# Nanobody variants against a Bacillaceae cytoplasmic protein

The target is a cytoplasmic protein from Bacillaceae, or possibly one domain of it. Its site spans strands and loops, where isoleucines and glycines lie among charged side chains.

Target sequence: MTKEKNKNLKVIGEGSYPGGDYEKIKVIGRGEIFEDVCSQETKIIGEYHIKGKATMEHVHVTGKLSIDEELNSNRIKVIGELNVRKSMKANTLDMRGFLNGAGNVELEKMSLKGGFNITELLNVGDLQANLQVAPSKVGEIGGEKIIIKSRSFLKRSYTLEAEVIEGDKIYLEHTTAKIVRGNDIEIGPNCHIDKVEYRSTFTNKEKNSKNILQVNQI

Starting nanobody: QLQLQESGPGLVKPSETLSLTCTVSGGSDDIDYLNWGWIRQPPGKGLEWIGDIDHRGKTNYNPSLENRVTISVDTSKNQFSLKLSSVTAADTAVYYCARVVVVHGGARLFDVRGQGTLVTVSS

Co-folded model of the target and the binder:
Amino acid sequence: MTKEKNKNLKVIGEGSYPGGDYEKIKVIGRGEIFEDVCSQETKIIGEYHIKGKATMEHVHVTGKLSIDEELNSNRIKVIGELNVRKSMKANTLDMRGFLNGAGNVELEKMSLKGGFNITELLNVGDLQANLQVAPSKVGEIGGEKIIIKSRSFLKRSYTLEAEVIEGDKIYLEHTTAKIVRGNDIEIGPNCHIDKVEYRSTFTNKEKNSKNILQVNQI
Amino acid sequence: QLQLQESGPGLVKPSETLSLTCTVSGGSDDIDYLNWGWIRQPPGKGLEWIGDIDHRGKTNYNPSLENRVTISVDTSKNQFSLKLSSVTAADTAVYYCARVVVVHGGARLFDVRGQGTLVTVSS
């Protein structure tokens, strides 16, 4: 049975609001939701802090969203900063800015212009990142298609540091990693990799042959 | 549909004050709840952040320019402005106004910006 239809939270200004089940959350300003929250649509302009778990089907943020617990979603679009202190799962993340994840991050598709700091695992089907804003760091990336590029209007380059990057098709620029493993691996400029393990094809576009310490076909 | 448009003189004499206005239109966003700023690109060089103003009216300026820069906002007109005093030829650039989102470590993201206006400092 439906409990409540059309329950909405609409806020302009600052404040602290209860959690619960919402159809739509629309906030402009700064504030918090101090309990677990569920929603179908969430739009935030400003800075918001969710102290509980968030289950938000469609999320649009311009500004900063911080979540103290887990985030479960379908589609996420952020211009700014997203901080999740535990695990995060969604189908799509489209982001310009910076992602902090203290737990595992599981996505089908991730499109990022910016940076990320993910303590443990980024597990993503199709990852496309253009490194900007700040240096990026991750424990491990797992996926099918992994494309890391570095392009910036400010003529600064930003880097990704990882322990392990594993996928089916991998293209890396400006990346330092201990292990890169996959079927088809292409290494672009400014990479420093201890070991590459490839099954099908391997290409190193970097002119300095010291950028990869070991390459094995497996 | 948010749009920003720069306006002001395209030619400024050395030692005078460069003055530009940015008009914000077309959005549902409230100018009081967002950050707004100015960036410039000198000929043949990269983009340079000039400064911004937050929702509380607090300004933040590039340290290399801070003694010459004033940014203000007029919410009744959906406008914000830049004044740069004591200009020299080095201040010749394309000037852009932009919506600013402050992220990780104080980094600035310019997510919507105007078309830009060339300001030439010349005798």

Every structure and binding effect described here is computed, not measured. Numbering runs sequentially along each chain, without an antibody scheme, and residues belong to the nanobody unless marked as the target's. Each design modifies the parent sequence, the best so far.

## His55Gln and Val103Tyr

His55 in CDR2 has no steady partner, while Val103 in CDR3 rests on target Gly80. With glutamine and tyrosine there, the design ranks far worse. No reliable pose emerges. Tyrosine may be too bulky so near the target's backbone, though neither change is isolated.

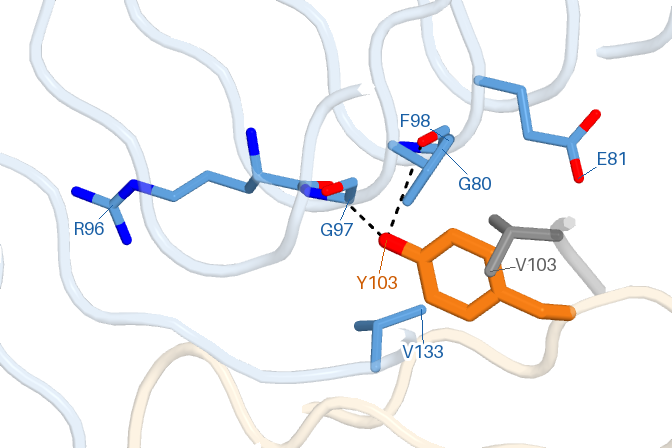
Val103Tyr near target Gly80 and Glu81, with the old side chain gray, the new one orange and target residues blue. Each close-up shows one of several predicted models, with close polar atoms joined by dashes; the text follows the consensus of the predictions, so the two can differ.

## Leu34Tyr and Asp111Glu

Leu34 in CDR1 touches target Ile45, and Asp111 in CDR3 touches target Ile79. Enlarging both is predicted to be very damaging. The nanobody cannot be placed with confidence, perhaps because one or both positions lack room.

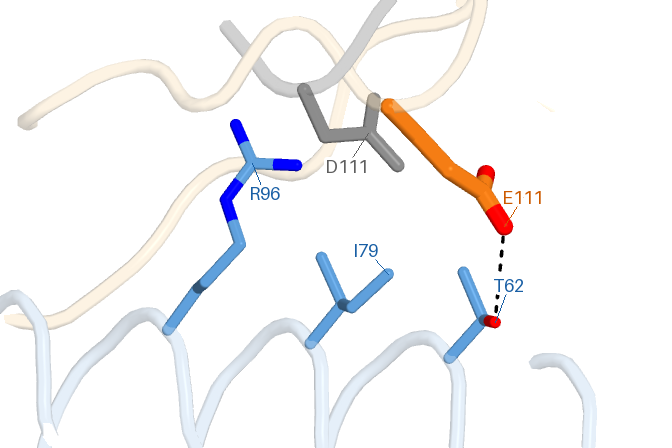
Asp111Glu beside target Thr62, Ile79 and Arg96.

## His55Met

Methionine replaces His55, which makes no lasting contact. The change is predicted to be harmless, without gain, and is not kept. Methionine also finds no partner, which probably explains the tie.

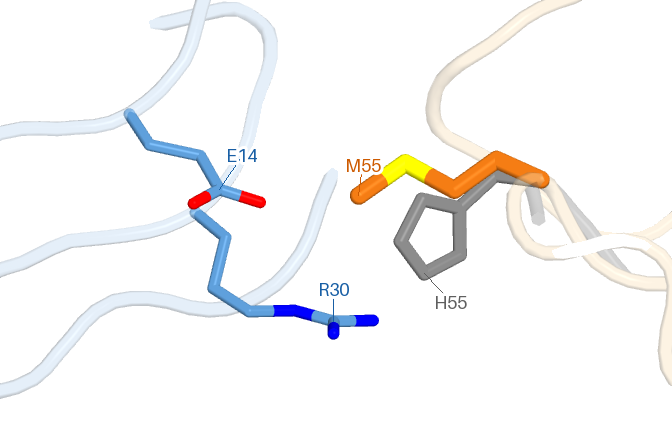
His55Met with target Glu14 and Arg30.

## Tyr33Arg, Arg99Lys and Asp111Asn

Tyr33 in CDR1 covers target Ile12, Ile28 and Gly29. In CDR3, Arg99 grazes target Thr62 and Asp111 meets target Ile79. Replacing all three ranks far lower. The pose becomes uncertain. Charged arginine plausibly suits the nonpolar patch less than an aromatic ring does, but the other changes may contribute.

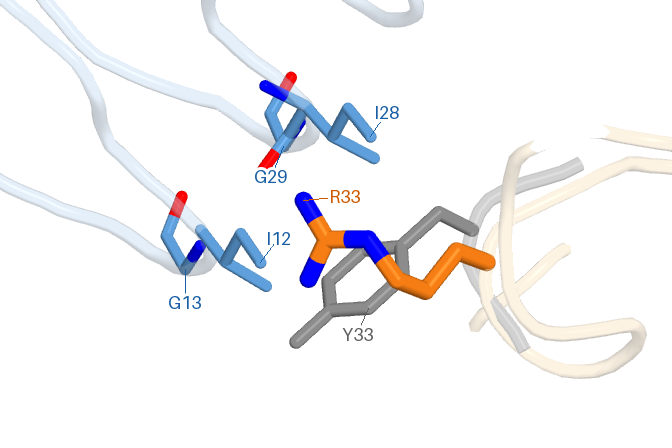
Tyr33Arg overlaid on the parent's pose, near target Ile12, Ile28 and Gly29.

## Tyr33Lys, Val103Thr and Asp111Ser

Lysine replaces the ring on that same patch, while small hydroxyl side chains replace Val103 at target Gly80 and Asp111 at target Ile79. This design is expected to be a much weaker binder. It has no dependable pose, possibly because nonpolar contact is lost from both loops.

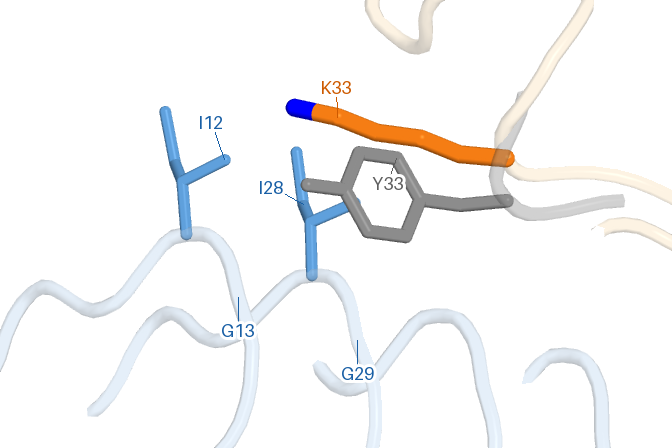
Tyr33Lys overlaid on the parent's pose, near target Ile12, Ile28 and Gly29.

## Val101Tyr

Val101 in CDR3, lying against target Ile79, becomes tyrosine. This alone is predicted to be very harmful. No convincing complex forms, suggesting that the space cannot hold a large ring.

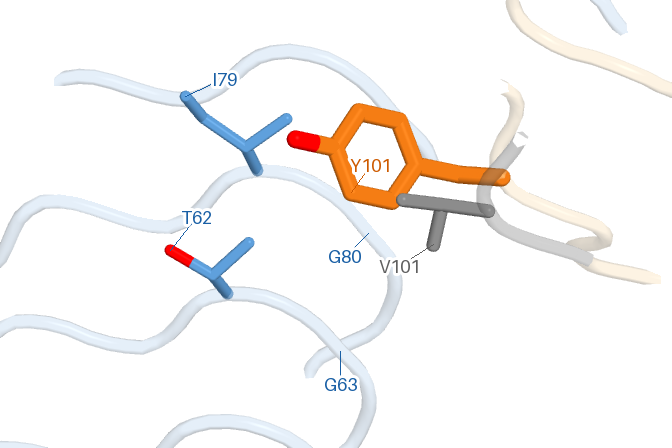
Val101Tyr among target Thr62, Gly63, Ile79 and Gly80.

## His55Asp

Aspartate brings a negative charge in place of the unengaged His55. The design ranks about level, and the parent sequence stays. Asp55 forms a salt bridge with target Arg30, whose benefit may be offset by the cost of stripping water from the charges.

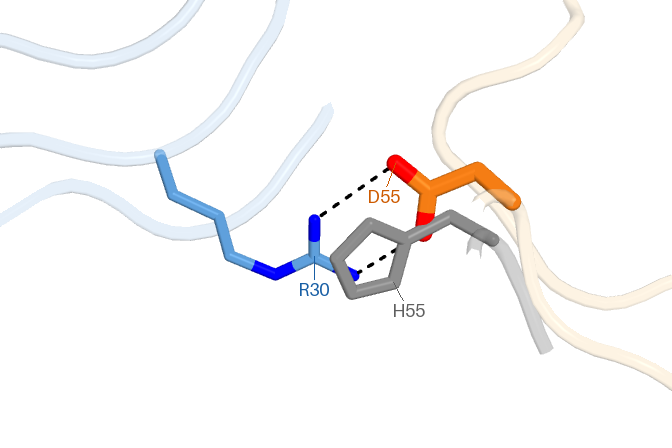
His55Asp with target Arg30.

## His55Gln, Val101Asn and Val103Thr

Polar residues replace the valines touching target Ile79 and Gly80, and glutamine replaces the free His55. The result ranks far worse. Its placement is unresolved. Burying polar groups without hydrogen-bond partners is a plausible cause, although the changes cannot be separated.

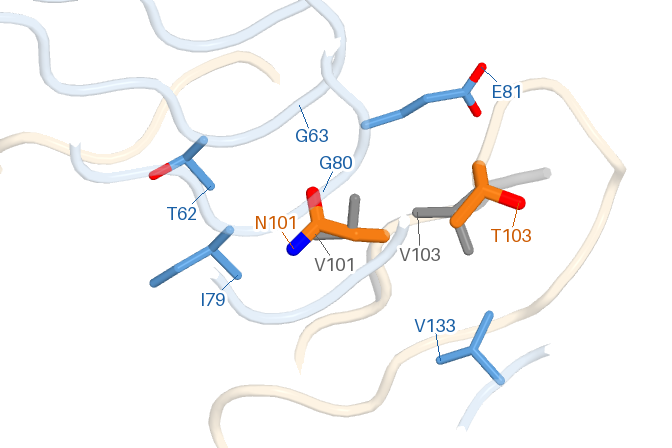
Val103Thr and Val101Asn overlaid on the parent's pose, near target Ile79 and Gly80.

## Tyr33Trp and Arg99Lys

Tryptophan enlarges the ring over target Ile12, Ile28 and Gly29, and lysine replaces the arginine brushing target Thr62. The pair is predicted to be severely damaging. No trustworthy pose remains. The ring may be too large, or Arg99 may support the shape of CDR3.

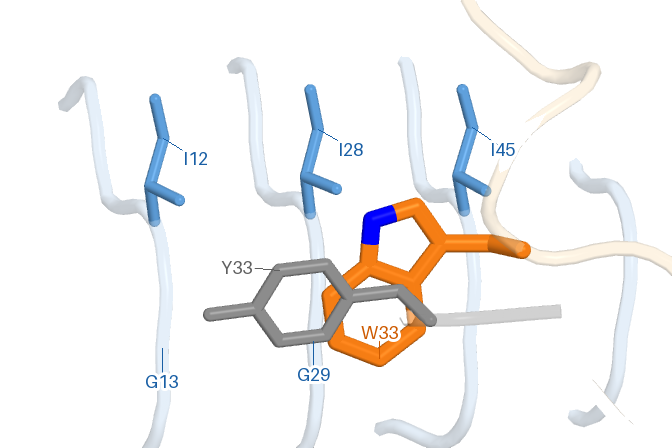
Tyr33Trp near target Ile12, Ile28, Gly29 and Ile45.

## Ile31Phe, His55Thr and Val101Ile

Two changes fall on Ile31 in CDR1 and His55, both without steady contacts, and the third on Val101, against target Ile79. The design ranks better and becomes the parent sequence. Phe31 and Thr55 remain unengaged, while Ile101 retains the contact. Isoleucine keeps valine's branching and adds a carbon, so it may fill the space better, but the gain belongs to the three changes together.

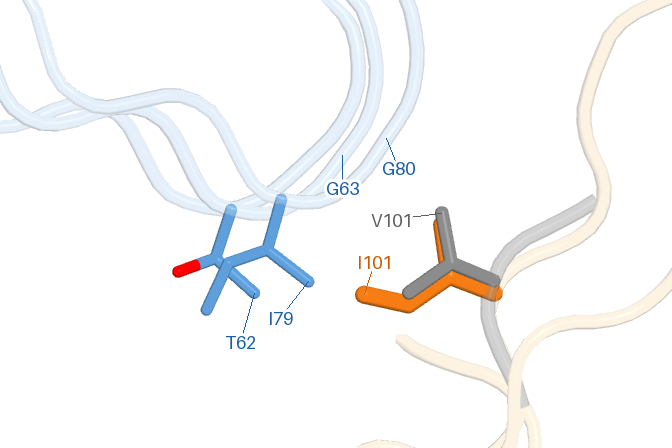
Val101Ile among target Thr62, Gly63, Ile79 and Gly80.

## Asp29Tyr, Ile101Tyr and Asp111Thr

Asp29 in CDR1 now touches target Ile28, while Ile101 and Asp111 meet target Ile79. With two tyrosines and a threonine in their places, the design ranks far lower. It lacks a reliable pose, consistent with the earlier result for tyrosine alone at 101.

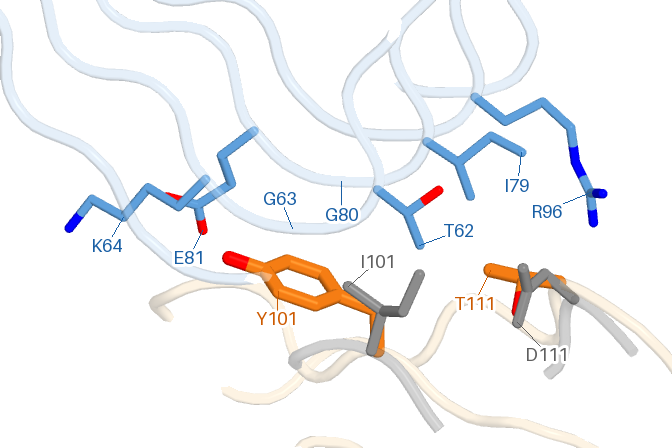
Ile101Tyr and Asp111Thr near target Thr62, Ile79 and Arg96.

## Asp30Glu and Asp32Glu

Two CDR1 aspartates lengthen by a carbon: Asp30, which touches target Ile45, and Asp32, which has no regular partner. The pair is predicted to be helpful and is carried forward. Glu30 keeps its contact, and Glu32 just reaches target Arg30. Longer reach toward a positive charge may help, although no salt bridge appears.

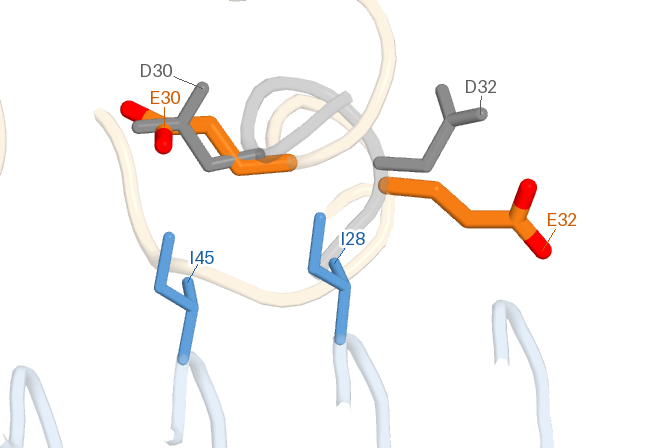
Asp30Glu and Asp32Glu with target Ile28 and Ile45.

## Thr55Gly

Glycine removes the side chain of Thr55, which has no stable contact. The change is predicted to be tolerated, ranking about the same, and is not adopted. Gly55 is equally unengaged, again suggesting that this position contributes little.

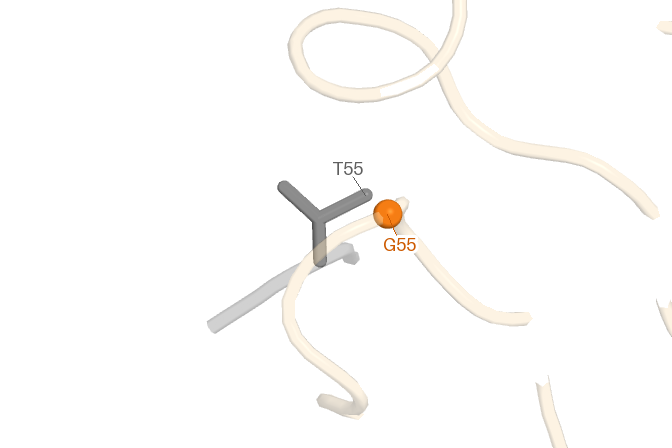
Thr55Gly, with no target residue close enough to draw.

## Asp29Ile

Asp29, which in this parent sequence lies against target Ile12, becomes isoleucine. The design ranks higher, and the change is kept. Ile29 itself makes no steady contact, but its neighbours shift. Phe31 gains target Ile12, Glu32 gains target Ile45, and Tyr33 trades target Ile28 for target Arg30. Glu30 and Leu34 both lose target Ile45. The benefit seems indirect: removing a charge beside a nonpolar patch may let CDR1 settle differently.

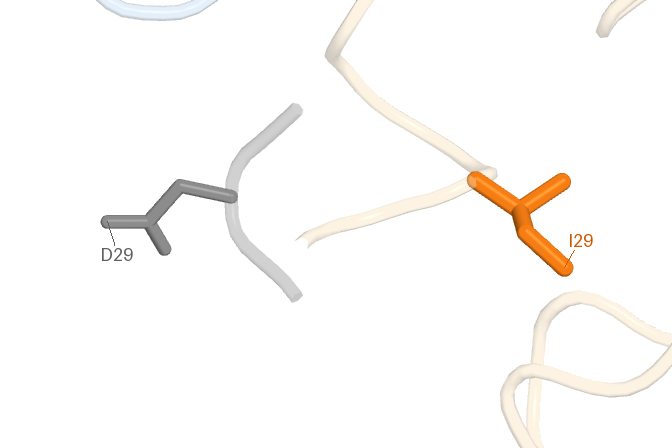
Asp29Ile, with the old binder overlaid on the new pose and no target residue close enough to draw.

## Ile101Val, Gly105Gln and Asp111Tyr

These changes all fall in CDR3. Ile101 sits against target Thr62, Gly63 and Ile79, Gly105 has no steady partner, and Asp111 skims target Thr62, Ile79 and Arg96. The design is expected to be a much weaker binder.

Val101 retains only target Gly63, Gln105 stays free, and Tyr111 leans on target Thr62 and Ile79. Leu109 gains target Arg96, but Phe31, Glu32 and Leu34 lose target Ile12, Ile45 and Gly46, respectively. Less bulk at 101 and more at 111 may tip CDR1 away.

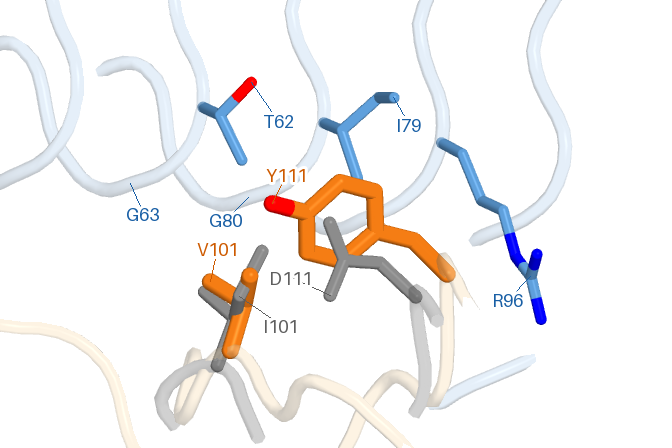
Ile101Val and Asp111Tyr near target Thr62, Gly63 and Ile79.

## Arg56Gln, Ile101Leu and Leu109Ser

Glutamine removes a CDR2 positive charge close to target Arg30. Leucine alters the branching against target Thr62, Gly63 and Ile79, and serine replaces Leu109, also on target Ile79. The combination ranks far worse. No clear pose is found. Poorer nonpolar packing may outweigh any relief of charge repulsion.

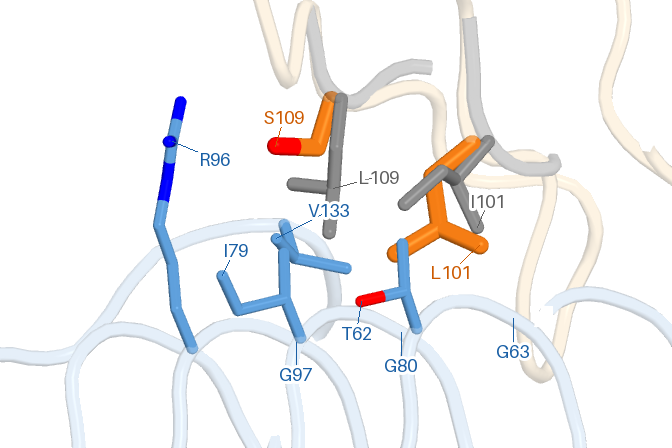
Ile101Leu and Leu109Ser overlaid on the parent's pose, near target Thr62, Ile79 and Arg96.

## Asp29Ile, Asp30Glu, Ile31Phe, Asp32Glu, His55Thr and Val101Ile

The best design carries these six changes. It ranks far better than the start, and its interface is predicted with confidence.

Final sequence: QLQLQESGPGLVKPSETLSLTCTVSGGSIEFEYLNWGWIRQPPGKGLEWIGDIDTRGKTNYNPSLENRVTISVDTSKNQFSLKLSSVTAADTAVYYCARVIVVHGGARLFDVRGQGTLVTVSS

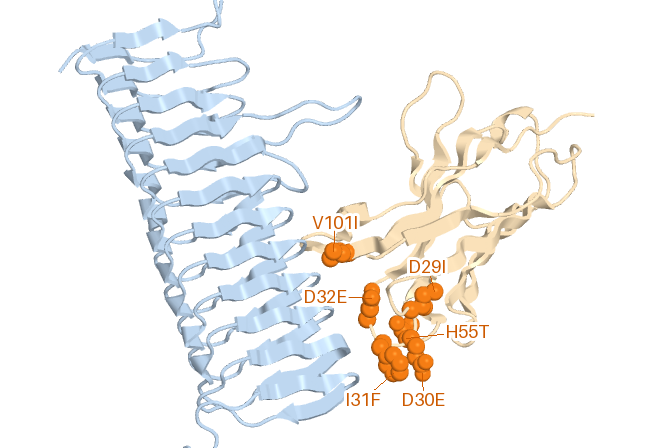
The final complex, with the target pale blue, the binder pale orange and side chains that differ from the start as orange spheres.

## What the target wants

The predictions favor compact nonpolar side chains in CDR3: Ile101 against target Thr62, Gly63 and Ile79, Val103 against target Gly80 and Glu81, Ala107 on target Val133, and Leu109 on target Ile79. His104 adds a backbone hydrogen bond to target Glu81 and touches target Phe98.

In CDR1 they favor isoleucine over aspartate at 29, alongside glutamates at 30 and 32. Aromatic Phe31 covers target Ile12, Glu32 lies along target Ile28 and Ile45, Tyr33 meets target Gly29 and Arg30, and Leu34 rests on target Gly46. Position 55 accepts varied side chains, and even a salt bridge there brings no predicted gain.

The clearest thing to avoid is tyrosine at 101. Designs replacing Tyr33, Leu34, Arg99, Val103, Leu109 or Asp111 also rank far lower, but always carry other changes, so keeping each of these is a cautious choice rather than a demonstrated requirement.